Design review of a nanobody against bacterial acylphosphatase

The target is a bacterial acylphosphatase: MKEIKCKVSGKVQMVMFRDFVQRKARSLGLRGTVENLEDGSLEAVAQGKVEDLETLIEHLHKGPFLARVLRVDVSWREPNEEFQGFKIIY

The starting nanobody, numbered sequentially along its chain, is: QVQLVESGGGLVQAGGSLRLSCAASGRTFSTFTLGWFRQAQGKEREFVATITSDGITTYYTNSVKGRFTISRDDATNTVYLQMNSLKPEDTAIYYCAAREGPRLKGAISPSGYSYWGQGTQVTVSS

Predicted structure:
Amino acid sequence: MKEIKCKVSGKVQMVMFRDFVQRKARSLGLRGTVENLEDGSLEAVAQGKVEDLETLIEHLHKGPFLARVLRVDVSWREPNEEFQGFKIIY
Amino acid sequence: QVQLVESGGGLVQAGGSLRLSCAASGRTFSTFTLGWFRQAQGKEREFVATITSDGITTYYTNSVKGRFTISRDDATNTVYLQMNSLKPEDTAIYYCAAREGPRLKGAISPSGYSYWGQGTQVTVSS
Repeated sequence: MKEIKCKVSGKVQMVMFRDFVQRKARSLGLRGTVENLEDGSLEAVAQGKVEDLETLIEHLHKGPFLARVLRVDVSWREPNEEFQGFKIIY
Repeated sequence: QVQLVESGGGLVQAGGSLRLSCAASGRTFSTFTLGWFRQAQGKEREFVATITSDGITTYYTNSVKGRFTISRDDATNTVYLQMNSLKPEDTAIYYCAAREGPRLKGAISPSGYSYWGQGTQVTVSS
């Protein structure tokens, strides 16, 4: 069980990216959150097995069809508290 | 087939900066995922940072996030680790590592890498 904090930069807001992340994370059984940041990037925090987290990161790298992902920064850490489900923060 | 040579290590005071370089010979790096690992005395080799072959995705271990930056220059077949705000716990031998292809699966484990440099010592004094 590990945790990742990801910052996704590029054309990543207003392209249904948060919905895309939530769907992929839920299908992988991951817990966490995704939100748009004021600087135009997207932040995802996810907890789960390393293999499933790596799969989520591959989805972030690609992004949904309308997005243009220029950068994905990932910090790997131990989880402090478990999240409940995978939620979009508005 | 690929030889990796690290440089840029040394002794530095806490709060200081170093830039590690890792140069490849033999083949171009453009298809390789590249990483930095470190090993402190008496400890296992641990993941520090990784960058994908296209340069888009970077991994960092949490203890170095915001302080260390990995980058690559495919024209010179070199990967860098810029280390800022160094702490004594960063003291270790730092190893450059390479693996073929763009995939990140297994990239935080030493076993995911096929090529390794000899290491360069970084010592951070208080």

All structures and binding outcomes here are computed predictions, with no experiment behind them.

Under K105H, the predicted affinity of the nanobody moves upward. In CDR3, Lys105 only rests against the target's helical Glu54. His105 keeps that contact, packs against target Glu58, and hydrogen bonds to target Thr55 and Glu58. These added contacts may explain the gain in this background, and the mutant becomes the incumbent.

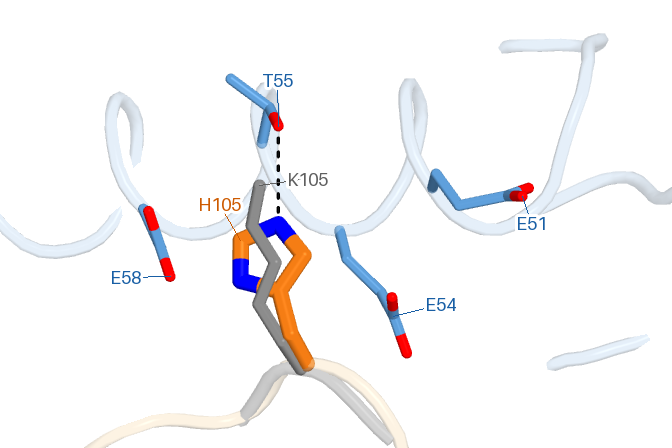
K105H is shown with the old side chain in gray, the new one in orange, and target Glu51, Glu54, Thr55 and Glu58 in blue. The close-ups each come from a single predicted structure, whose polar contacts are dashed; the discussion ignores those that don't recur across predictions.

Predicted binding by the T52V, Y59S, G106D mutant trails far behind that of the incumbent. In CDR2, Val52 loses the threonine's contact with target His61, and Ser59 trades the tyrosine's packing against target Ile57, Val74 and Trp76 for a hydrogen bond to Trp76. In CDR3, Asp106 keeps the backbone hydrogen bond to target Glu54 but brings a like charge close to it. Binder His105 also loses contacts, while binder Ile56 and Leu104 gain some. Lost aromatic packing and charge repulsion are both plausible causes.

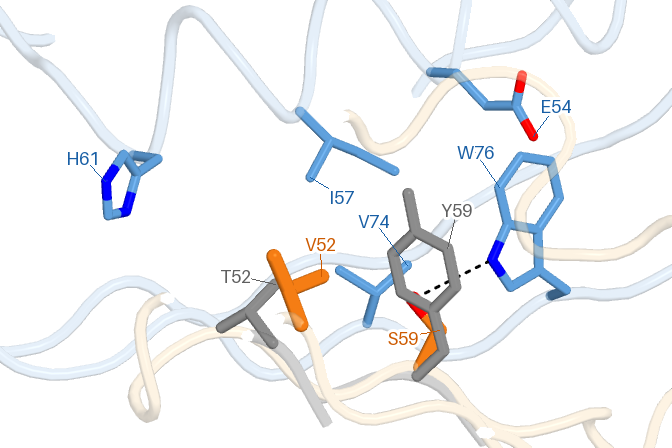
Y59S and T52V are shown with target Glu54, Ile57, His61, Val74 and Trp76.

S53T and T57V, when placed in the incumbent, favorably shift modelled binding. In CDR2, position 53 makes no lasting target contact as either residue. Thr57 hydrogen bonds to target His61 and touches target Val72, whereas the similarly shaped but nonpolar Val57 packs against both. Binder Thr52 and His105 lose some packing. A hydrophobic fit at binder position 57 is the likelier explanation, though neither mutation is tested alone. Both are carried forward.

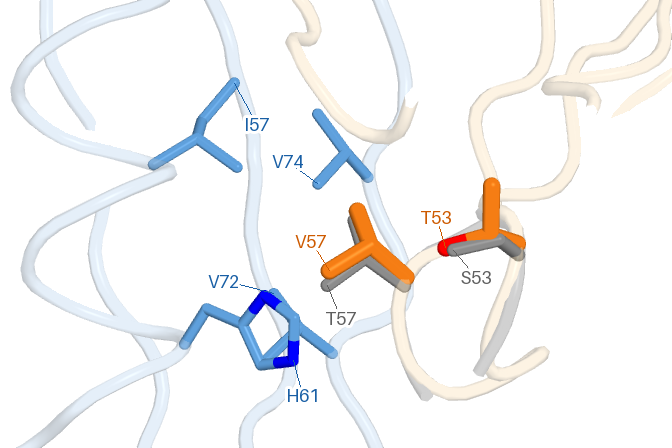
T57V and S53T are shown with target Ile57, His61, Val72 and Val74.

For the nanobody in complex with the target, L34M is predicted to be roughly affinity-neutral. This CDR1 position has no persistent contact with the target as leucine or methionine, which fits the result. The incumbent keeps Leu34.

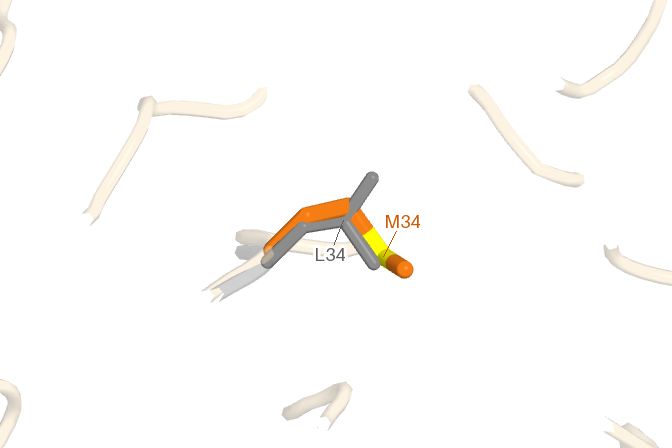
L34M is shown with no target residue near enough to draw.

In the presence of I56L, computed binding appears diminished. Ile56 in CDR2 lies against target His61, Leu70 and Arg71. Leu56 keeps the backbone hydrogen bond to target Val72 but loses that packing. Since the side chains are isomers, shape seems to matter here beyond hydrophobicity, with isoleucine's branch near the backbone fitting better. Ile56 stays.

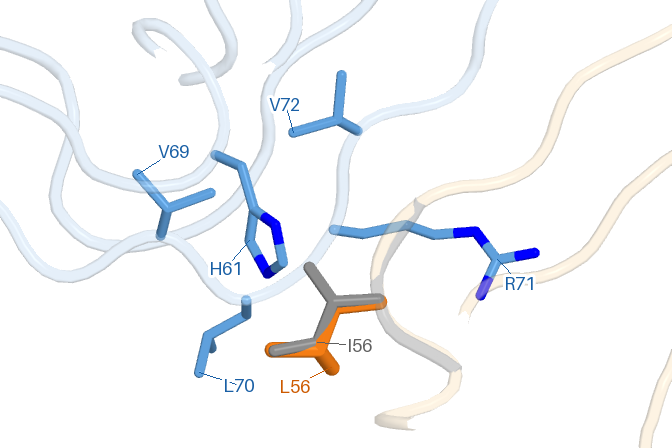
I56L is shown with target His61, Val69, Leu70, Arg71 and Val72.

After I56M, Y59W and G106A, predicted binding is sharply reduced. The mutant cannot be placed reliably on the target, so its contacts are unknown. In CDR2, it replaces the branched Ile56 with a flexible chain and enlarges the ring that sits on target Ile57, Val74 and Trp76. In CDR3, it adds a methyl group beside target Glu54. Any of these could spoil a close fit, and none is kept.

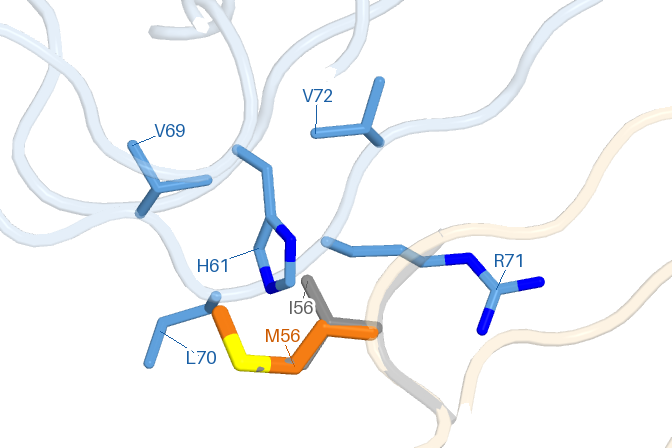
I56M is shown with target His61, Val69, Leu70, Arg71 and Val72.

Under D54N, V57N and H105K, expected affinity moves steeply downward, and no dependable bound arrangement emerges. In the incumbent, binder Asp54 hydrogen bonds to target His61, binder Val57 packs against target His61 and Val72, and binder His105 hydrogen bonds to target Thr55 and Glu58. Removing a charge and a nonpolar contact around His61 may be costly, but the effects cannot be separated. The incumbent stands.

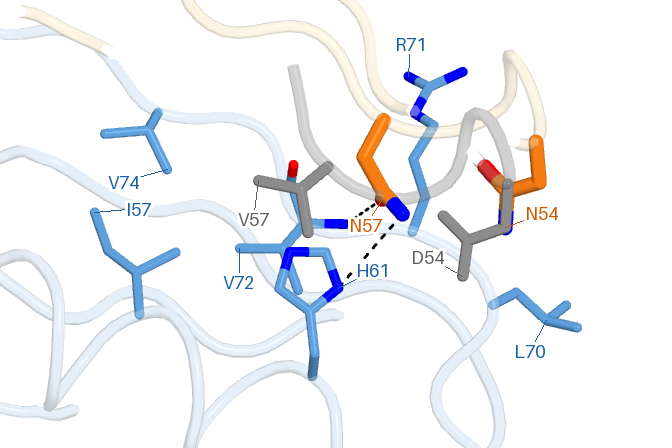
V57N and D54N are shown with target Ile57, His61, Leu70, Arg71, Val72 and Val74.

Modelled binding by the H105G, I108R mutant falls far short of the incumbent's, and its position on the target is uncertain. Within CDR3, glycine removes the side chain that meets target Glu54, Thr55 and Glu58. Arginine puts a long, charged group where Ile108 touches the nonpolar target residues Val50 and Trp76. Either could account for the loss, and both are dropped.

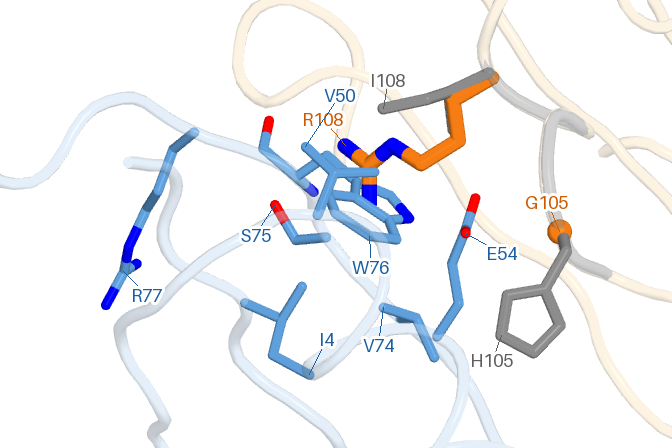
H105G and I108R are laid onto the earlier design's pose, with target residues including Val50, Glu54 and Trp76.

R103S, A107L and P110E, introduced together into the incumbent, shift predicted binding favorably. All lie in CDR3. Ser103 gives up the arginine's glancing contact with target Glu58, position 107 only grazes target Glu54 before and after, and position 110 has no stable contact in either form. Binder Phe47 loses its packing against target Trp76, and binder His105 its hydrogen bond to target Thr55. The contacts do not explain the gain. This mutant becomes the incumbent.

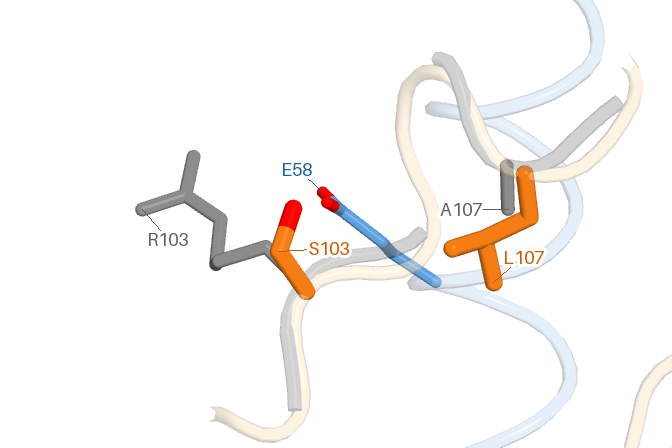
A107L and R103S are shown with target Glu58.

In the modelled complex, the combination of L104Q, G106M and I108L is strongly affinity-reducing, and it leaves no trustworthy picture of the interface. These CDR3 mutations put a polar amide where Leu104 meets target Ile57 and Glu58, add bulk beside target Glu54, and reshape the side chain facing target Val50 and Trp76. Each might disturb the loop's fit, and none is retained.

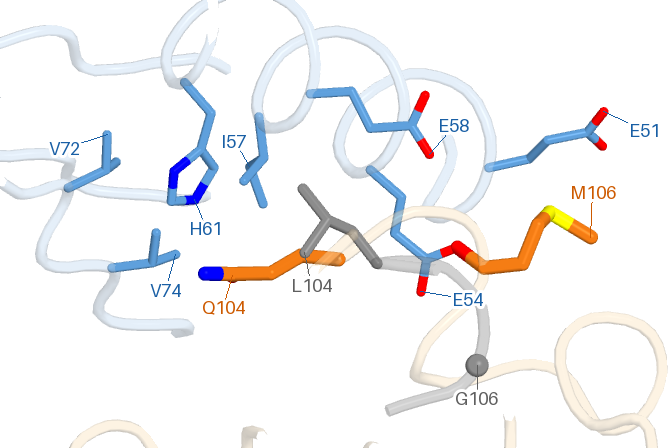
L104Q and G106M are shown with target residues including Glu54, Ile57, Glu58 and His61.

With T58P, L107F and I108L present, predicted binding appears greatly diminished, with no settled placement on the target. The backbone of binder Thr58 pairs with target Val72 and Val74, and the residue also hydrogen bonds to target Asp73. Proline lacks a backbone NH and would be expected to disrupt this strand pairing. The larger side chain at binder position 107 and the altered branching at 108 may also contribute. The incumbent is unchanged.

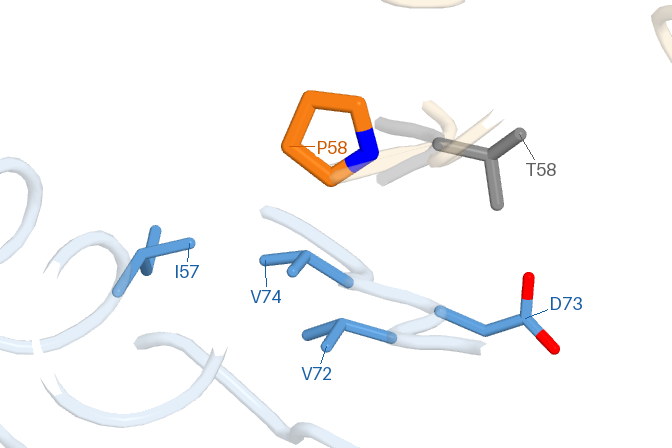
T58P is laid onto the earlier design's pose, with target Ile57, Val72, Asp73 and Val74.

After G106V alone, computed binding is greatly reduced, and the mutant finds no convincing way to sit on the target. Binder Gly106 hydrogen bonds through its backbone to target Glu54. Aspartate, alanine and methionine here each accompany other mutations in poorly faring designs, but valine isolates the position. The loop probably needs glycine's small size or backbone freedom, and Gly106 stays.

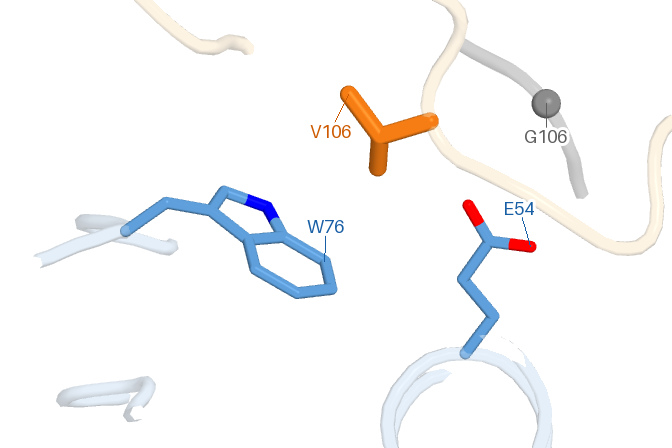
G106V is shown with target Glu54 and Trp76.

Under D54G, predicted affinity drops a long way. Asp54 in CDR2 hydrogen bonds to target His61, whereas Gly54 makes no sustained target contact. A carboxylate is a natural partner for histidine, so losing that bond is a likely cause, although glycine may also loosen the loop. The incumbent keeps its aspartate.

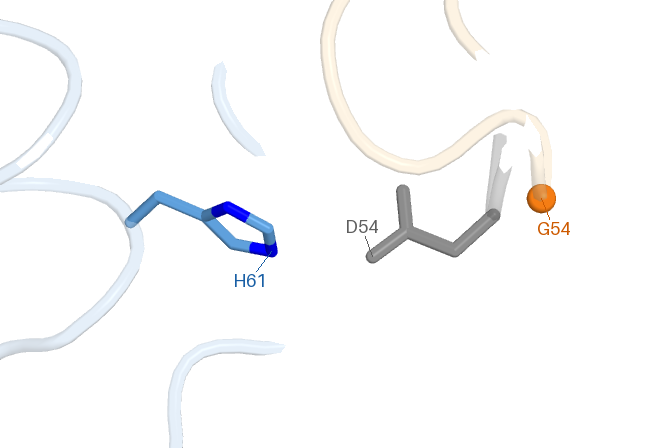
D54G is shown with target His61.

Expected binding by the L104D mutant lags far behind the incumbent's, and its bound geometry is unresolved. Leu104 in CDR3 leans on target Ile57 and Glu58. Aspartate would shrink that nonpolar surface and bring negative charge to a helix already carrying target Glu54 and Glu58, which plausibly explains the loss. Leu104 is retained.

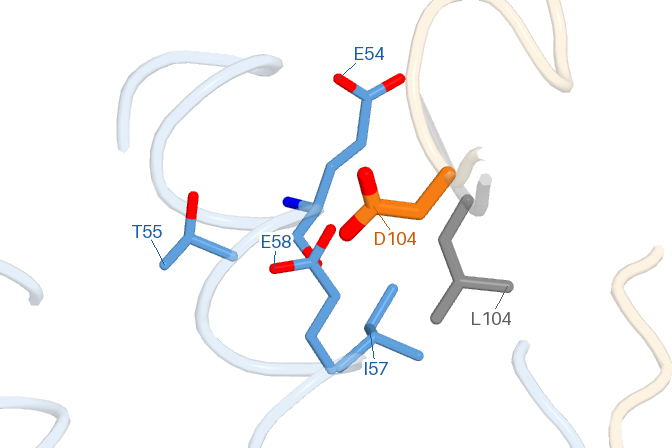
L104D is laid onto the earlier design's pose, with target Glu54, Thr55, Ile57 and Glu58.

H105K, when placed in the incumbent, leaves predicted binding about where it was. Binder His105 now hydrogen bonds to target Glu54 and Glu58. The restored lysine bonds instead to target Thr55 and the backbone of target Glu51, and both side chains pack against Glu54. Lysine seems to find compensating contacts that it lacks in the starting design, so histidine's earlier advantage appears to depend on the surrounding sequence. His105 stays.

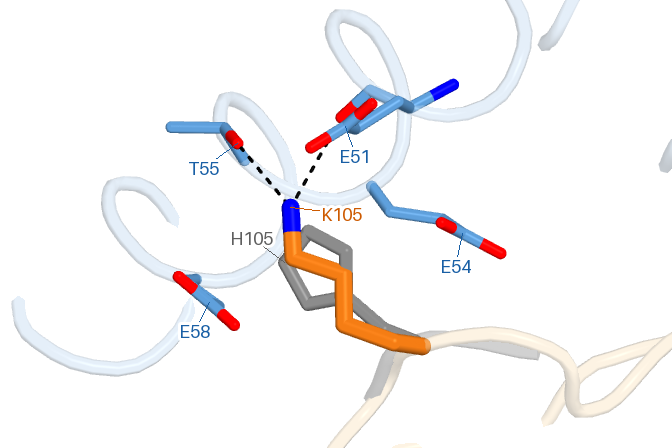
H105K is shown with target Glu51, Glu54, Thr55 and Glu58.

For the bound nanobody, V57M with T58Y is predicted to be an affinity-reducing change. In CDR2, Met57 touches target His61 and Val72 as valine does. Tyr58 preserves the backbone pairing with target Val72 and Val74 but exchanges the hydrogen bond to target Asp73 for packing against that residue and target Arg71. Binder Leu104 also gains contact with target His61. The lost bond, or the loss of beta-branched residues that favor a strand, may outweigh the added packing. Neither mutation is adopted.

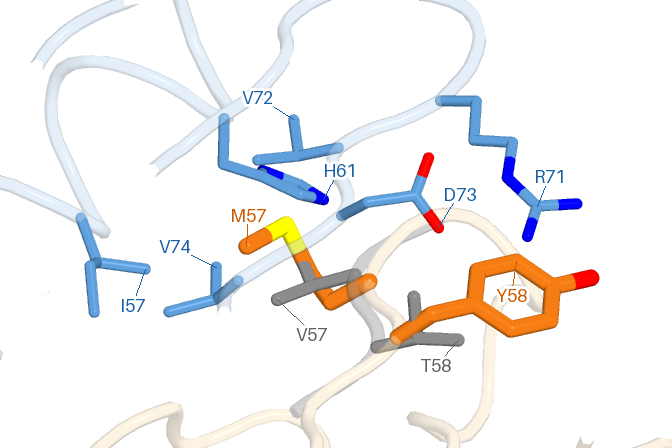
T58Y and V57M are shown with target Ile57, His61, Arg71, Val72, Asp73 and Val74.

The best design overall carries S53T, T57V, R103S, K105H, A107L and P110E. It is predicted to bind far better than the starting nanobody, and its interface is modelled with confidence.

Its sequence is: QVQLVESGGGLVQAGGSLRLSCAASGRTFSTFTLGWFRQAQGKEREFVATITTDGIVTYYTNSVKGRFTISRDDATNTVYLQMNSLKPEDTAIYYCAAREGPSLHGLISESGYSYWGQGTQVTVSS

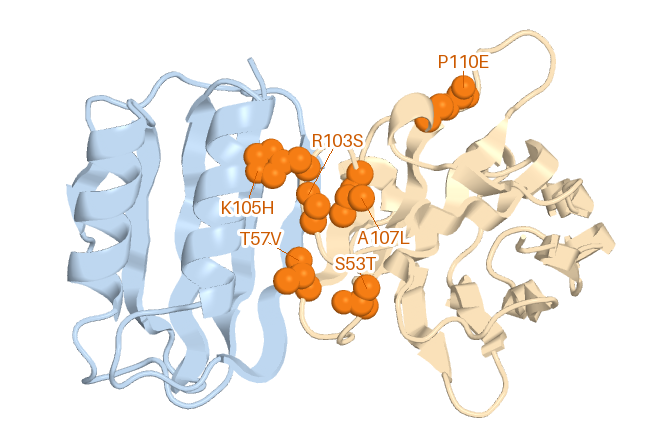
The final complex is shown with the target in pale blue, the binder in pale orange, and the side chains that differ from the start as orange spheres.

The predictions favor a binder that pairs with the target strand from Val72 to Trp76 while covering the neighboring helix. Binder Ile56, Thr58, Tyr60 and Asn62 supply the backbone hydrogen bonds. Beta-branched side chains fare best at binder positions 56 to 58, as isoleucine, valine and threonine. Binder Tyr59 lays an aromatic ring on target Ile57, Val74 and Trp76, though it is never varied alone, and binder Asp54 gives target His61 a hydrogen-bond partner.

In CDR3, the predictions favor a hydrophobic Leu104 against target Ile57, a hydrogen-bond donor at 105, where histidine and lysine are comparable in the final background, and glycine at 106. Binder Ile108 covers target Val50 and Trp76, although the case for keeping it rests on combined mutants. The changes to avoid are added negative charge facing the target's acidic helix, a side chain at binder position 106, loss of binder Asp54, leucine in place of binder Ile56 and, probably, proline in the paired strand.